The target was a PIN toxin from Treponema, possibly a single domain of it. The site centered on its C-terminal end, and the binder was a nanobody.

Target sequence: MVLLIDTNVIIDVAIKRTPFYEDSKKIFDYCSSKRVNGIIAAHSITNLWYIMRKQYTTEQRRKFVSALFDYFEISSLNKDKLLAAIQRDNFSDFEDCLQDECAAAVHADFIITRDKNDFKNSKIKALLPGEALKILF

Starting nanobody: EVQLVESGGGLVQPGGSLRLSCAASGRTSGIYTAGWFRQAPGQEREFVALIILRDGFTDYSDSAKGRFTISRDNAKNTVYLQMNSLKPEDTGVYFCAAADVDEGVRRYWGQGTQVTVSS

This is the structural model for those sequences.
Amino acid sequence: MVLLIDTNVIIDVAIKRTPFYEDSKKIFDYCSSKRVNGIIAAHSITNLWYIMRKQYTTEQRRKFVSALFDYFEISSLNKDKLLAAIQRDNFSDFEDCLQDECAAAVHADFIITRDKNDFKNSKIKALLPGEALKILF
Amino acid sequence: EVQLVESGGGLVQPGGSLRLSCAASGRTSGIYTAGWFRQAPGQEREFVALIILRDGFTDYSDSAKGRFTISRDNAKNTVYLQMNSLKPEDTGVYFCAAADVDEGVRRYWGQGTQVTVSS
Repeated sequence: MVLLIDTNVIIDVAIKRTPFYEDSKKIFDYCSSKRVNGIIAAHSITNLWYIMRKQYTTEQRRKFVSALFDYFEISSLNKDKLLAAIQRDNFSDFEDCLQDECAAAVHADFIITRDKNDFKNSKIKALLPGEALKILF
Repeated sequence: EVQLVESGGGLVQPGGSLRLSCAASGRTSGIYTAGWFRQAPGQEREFVALIILRDGFTDYSDSAKGRFTISRDNAKNTVYLQMNSLKPEDTGVYFCAAADVDEGVRRYWGQGTQVTVSS
């Protein structure tokens, strides 16, 4: 099973955002144990670095992001993905559309997101973290 | 709706073997994951094994690895758990589980089958 993890799920784990942290952390645990193949889009890493600066030192952020590289594979960005994303009118957020292109490129089974509505027009089906836990056992 | 029926539980001596079966009926086309959980008296229900029906990927709990094997027969809509080298700590009610992804994500449970490992 290949899962693309939406930026907001990663942030919820990084900043321990209640009530979302519990389910999102369990998804991380499945990826770290290699029960699933977890994928993060490359632009999610830059967003995470920026968001974490408000609560964490550079060294703490380095530790967290380095751990992500151990748990997850990174889906790279290229011109083809960017061009495909900018031409789509059925997403409200360009960065979410770009994650969908990354998910399609790696043949992800699902996108894991806190808000399925942001991905209602995605090529790859979106699940909430709690829904993903139901299928992961 | 999906219905799950377990069979094959029973009493067995330590070191023995059992094979559990789980037959699925109803709208089974949307089932993505099937597997087994167990519950000992006074304990929470715990994961044992899963299989992803599309590609046959399997995974096991640490306690099941090397002793238990999950398998499937897609033509019969049936999932099996072969349990070898059984120990007293394997005693409990074994529940078949299935996760459906077609119309919102739902998990279905069987009624359970008792497995008792005792001298």

Numbering is sequential along each chain and follows no antibody scheme. Initially, binder F37, F47, L50 and A97 surrounded target F137, while binder T33 and A99 lay against target I135. Binder R54 and D59 formed salt bridges with target D109 and R35, respectively. All structures, and every verdict on whether a substitution strengthened, weakened or preserved binding, came from computation rather than measurement.

## Candidate 1: G35Y

G35Y in CDR1 was predicted to make a far poorer binder than the starting design, which remained the baseline. Glycine had only grazed target F137, and with tyrosine the nanobody could not be placed reliably. A ring probably needed more room than this spot offered.

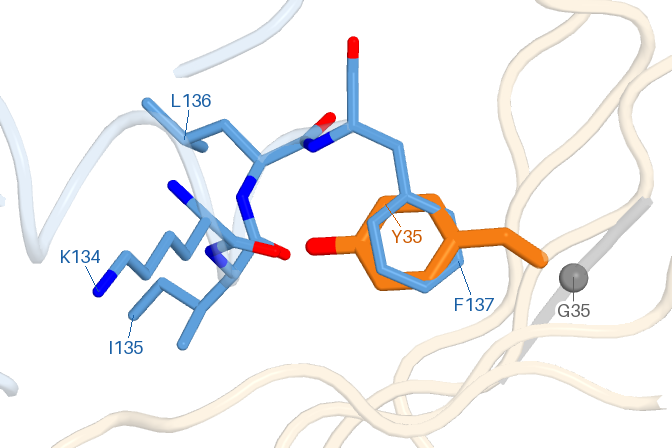
G35Y overlaid on the earlier pose near target K134, I135, L136 and F137, with the old residue gray, the new orange and the target's blue. Each close-up shows one of several predicted models, with close polar atoms joined by dashes; the description keeps to bonds found in a majority of the models.

## Candidate 2: A97Y

The computed outcome of A97Y in CDR3 was a large loss, and the substitution was dropped. Alanine had rested against target F137, whereas tyrosine gave no dependable pose, suggesting that it crowded the target's ring.

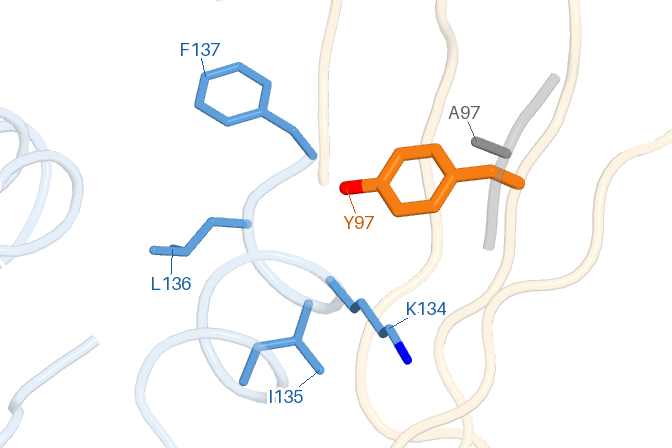
A97Y beside target K134, I135, L136 and F137.

## Candidate 3: G30S

After G30S in CDR1, predicted affinity improved, and this candidate became the baseline. Neither residue touched the target consistently. Elsewhere, binder V101 gained packing against target F110 and K125, and binder D102 a backbone hydrogen bond to K125. Serine, being less flexible than glycine, may have helped indirectly by steadying its loop.

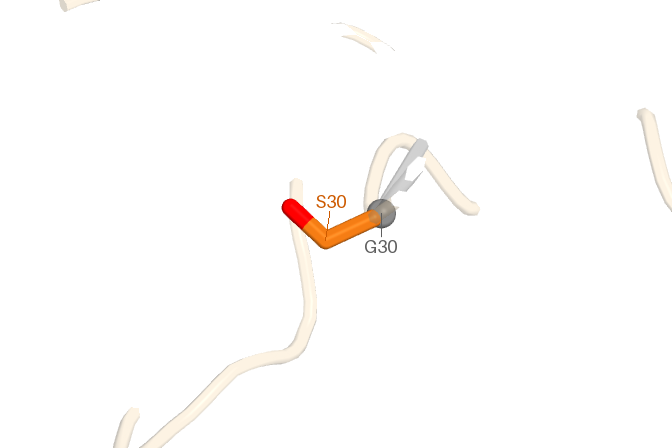
G30S, with no target residue near enough to draw.

## Candidate 4: Y32V

Y32V in CDR1 gave a better predicted binder and was carried forward. Tyrosine had spanned target M1, F110 and I135; valine kept only I135. The smaller side chain may have let CDR2 settle: binder I52 now lay against target M1, binder D55 hydrogen-bonded to M1's backbone, and binder L50 reached target R35. Binder V105, however, lost target I135.

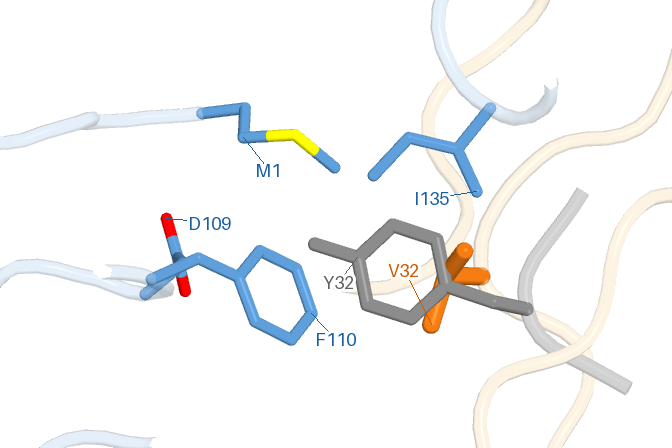
Y32V among target M1, D109, F110 and I135.

## Candidate 5: R107S

For R107S in CDR3, the modelled outcome was essentially no change, so the baseline stood. Arginine had hydrogen-bonded to the backbone of target L133 and K134 and leaned on K134 and F137. Serine merely brushed K134, while binder E103 gained a backbone hydrogen bond to target K125. Arginine's contacts were apparently dispensable or compensated.

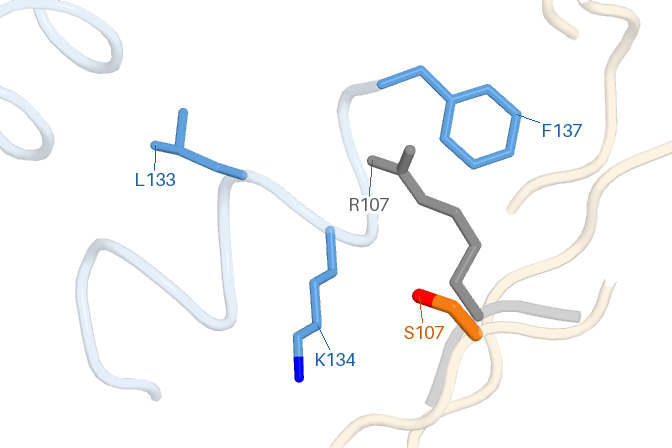
R107S near target L133, K134 and F137.

## Candidate 6: G35T, I52G, R54H

After G35T in CDR1 with I52G and R54H in CDR2, predicted affinity fell sharply, and none was kept. The original residues had respectively skimmed target F137, covered M1 and paired with D109; the candidate had no trustworthy pose. Added bulk, lost packing or histidine's mostly neutral side chain could each have contributed.

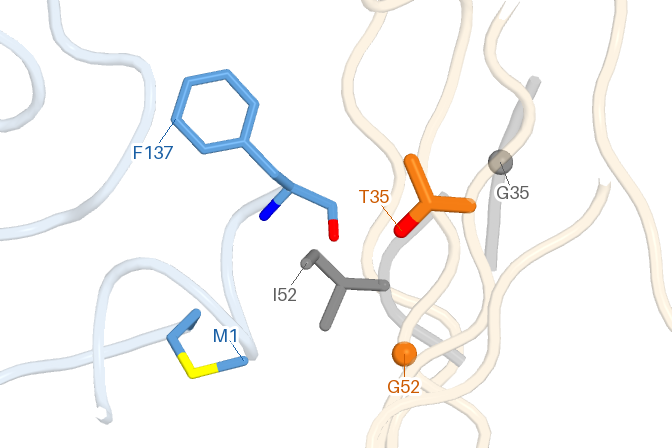
G35T and I52G with target M1 and F137.

## Candidate 7: G35F, D55E, A97G

Together, G35F, D55E and A97G made a far poorer predicted binder and were discarded. Neither F35 nor G97 held a steady target contact. In CDR2, E55 kept the hydrogen bond to target M1's backbone and added packing there, but brought its negative charge near target D109. Binder T33 and L50 also lost target F137. Disrupted packing and repulsion were both plausible causes.

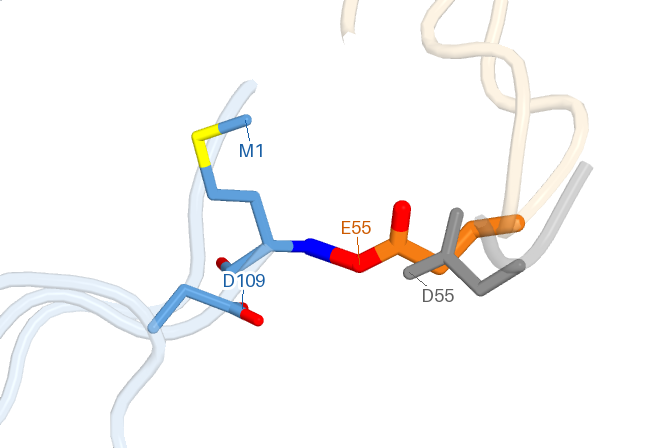
D55E beside target M1 and D109.

## Candidate 8: A97I

A97I produced no appreciable change in computed binding, so alanine stayed. Both side chains rested on target F137. Position 97 thus seemed able to accept a larger aliphatic group, without benefit, although tyrosine had been too much.

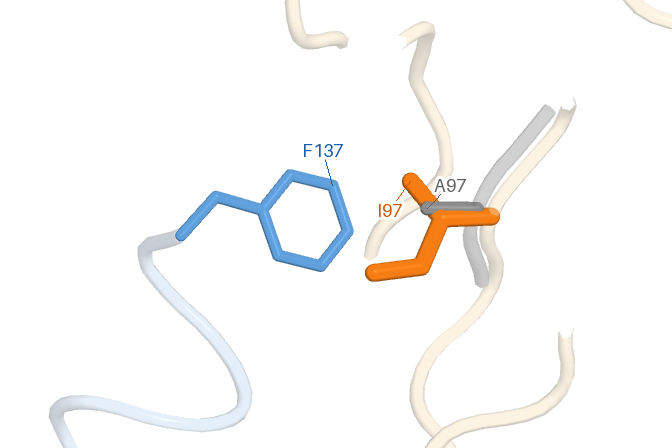
A97I next to target F137.

## Candidate 9: G35W

Expected affinity after G35W was greatly reduced, and glycine remained. Its light touch on target F137 gave way to a complex that could not be modelled confidently. As with tyrosine, lack of space was the likely explanation.

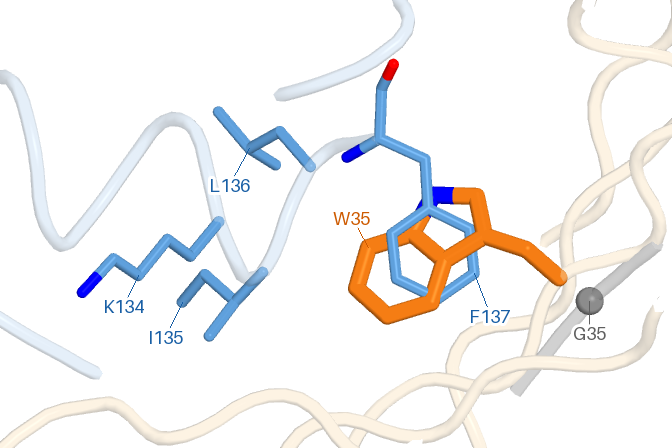
G35W overlaid on the earlier pose near target K134, I135, L136 and F137.

## Candidate 10: A99L

A99L in CDR3 was predicted to bind far more weakly than the baseline and was rejected. Alanine's methyl group had sat against target I135, but leucine yielded no reliable pose. Even against a hydrophobic partner, extra carbons need space, which was probably missing here.

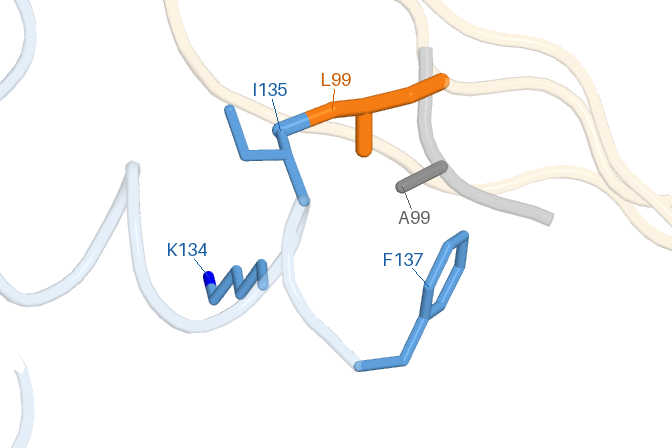
A99L near target K134, I135 and F137.

## Candidate 11: T33S, R54K, R107V

The predicted outcome of T33S, R54K and R107V, one in each CDR, was an improvement, and all three entered the baseline. S33 preserved the packing on target I135 and the hydrogen bond to its backbone but gave up target F137. K54 maintained the salt bridge to target D109. V107 shed arginine's hydrogen bonds yet still lay against target K134 and F137.

Binder L50, D59 and V101 gained packing on target L136, R35 and I135, respectively. Smaller side chains may have allowed a closer fit, though no single substitution could be credited.

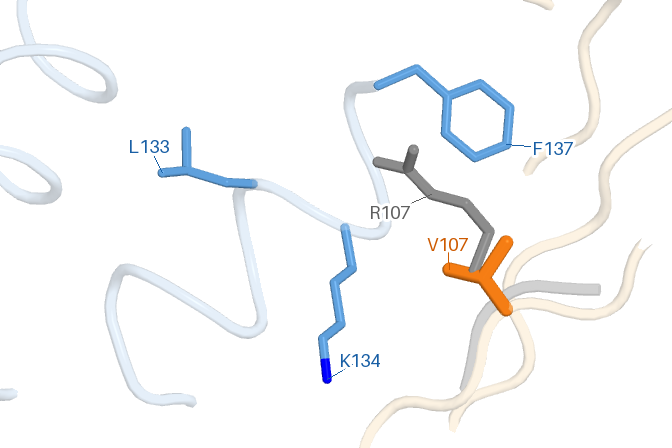
R107V beside target L133, K134 and F137.

## Candidate 12: S30G, V32Y, R106E

After S30G, V32Y and R106E, computed affinity was reduced, and the baseline held. Tyrosine again reached target M1 and F110 as well as I135, while position 30 and CDR3 position 106 had no stable contact before or after. Binder F47 and L50 lost target R35. Undoing two earlier gains plausibly explained the decline, leaving the effect of R106E unknown.

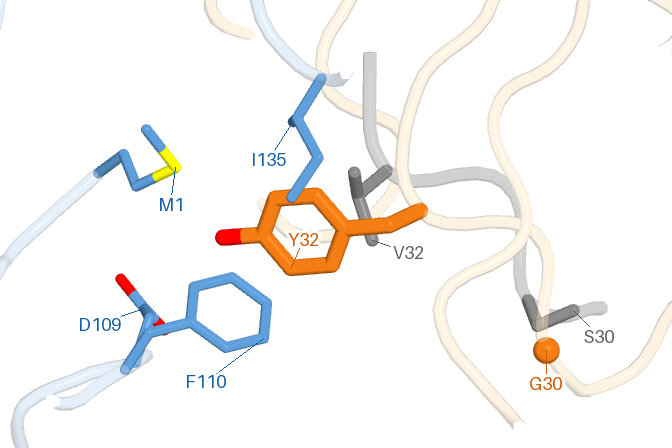
V32Y and S30G with target M1, D109, F110 and I135.

## Candidate 13: V32P

V32P made a poorer predicted binder, so valine stayed. Proline retained target I135 and added F110, but binder F47 and L50 lost target R35, and binder V105 lost target L127. Its constrained backbone may have reshaped CDR1, making a local contact at the expense of the wider fit.

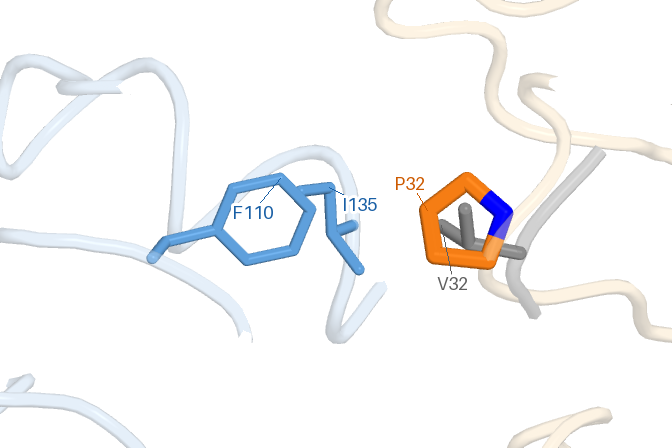
V32P near target F110 and I135.

## Candidate 14: G104D

The modelled result of G104D in CDR3 was little or no change, and it was not adopted. Glycine had scarcely touched target E131; aspartate placed a like charge nearby. Solvent or loop movement may have softened the repulsion.

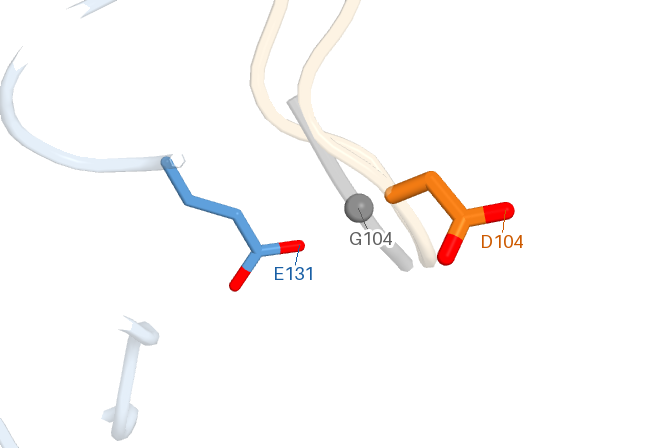
G104D next to target E131.

## Candidate 15: L50N

Following L50N in CDR2, predicted affinity dropped, and leucine was retained. It had nestled against target R35, L136 and F137. Asparagine hydrogen-bonded to R35 and still touched F137 but lost L136, while binder F47 and V107 parted from target R35 and F137, respectively. The new bond apparently could not repay the lost nonpolar packing.

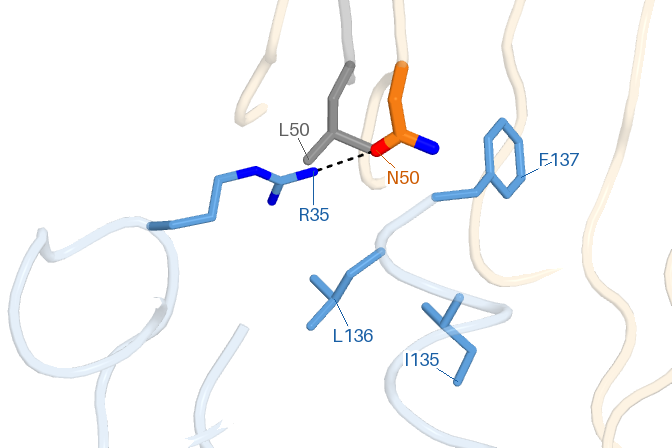
L50N among target R35, I135, L136 and F137.

## Candidate 16: L50Q

L50Q was computed to be a poorer binder than the baseline and was set aside. Glutamine kept target L136 and F137 and hydrogen-bonded to the backbone of I135, but lost R35. Binder S33, F47 and V107 also lost packing. As with asparagine, burying a polar amide probably cost more than its hydrogen bond returned.

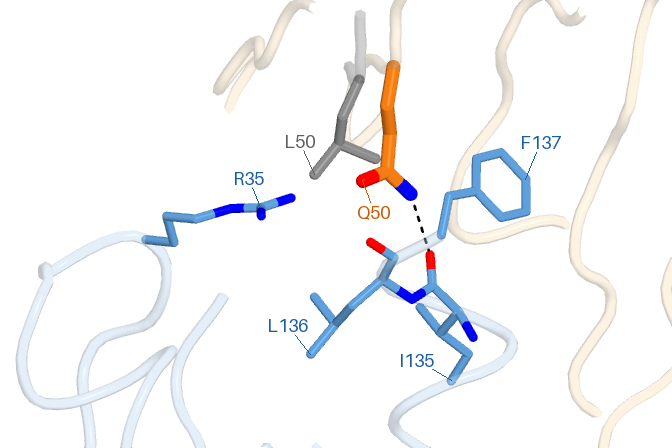
L50Q among target R35, I135, L136 and F137.

## The resulting design

The best design was candidate 11, carrying G30S, Y32V, T33S, R54K and R107V. It was predicted to bind far better than the starting nanobody, with a confidently modelled interface.

Final nanobody: EVQLVESGGGLVQPGGSLRLSCAASGRTSSIVSAGWFRQAPGQEREFVALIILKDGFTDYSDSAKGRFTISRDNAKNTVYLQMNSLKPEDTGVYFCAAADVDEGVRVYWGQGTQVTVSS

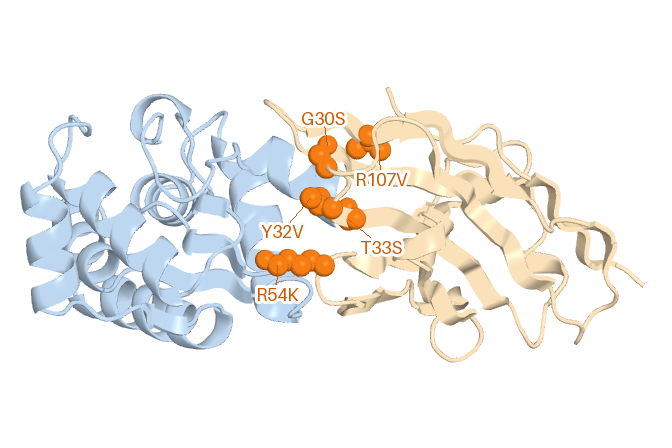
The final complex, with the target pale blue, the binder pale orange and side chains that differ from the start as orange spheres.

## What this target wanted

The predictions favored a close, largely nonpolar fit around the target's C-terminal residues. Binder F37, F47, L50, A97 and V107 enclosed target F137, while binder V32, S33, A99, V101 and V105 covered target I135. Polar links completed the interface: a positive side chain at binder 54 for target D109, a negative one at binder 59 for target R35, and hydrogen bonds from binder S33, D55 and D102 to target I135, M1 and K125.

In the binder, the predictions preferred serine over glycine at 30, valine over tyrosine or proline at 32, and leucine over polar amides at 50. Position 97 tolerated alanine or isoleucine, and 107 did not need arginine. Above all, they favored keeping glycine at 35 and alanine at 99, and avoiding aromatic rings at 35 and 97.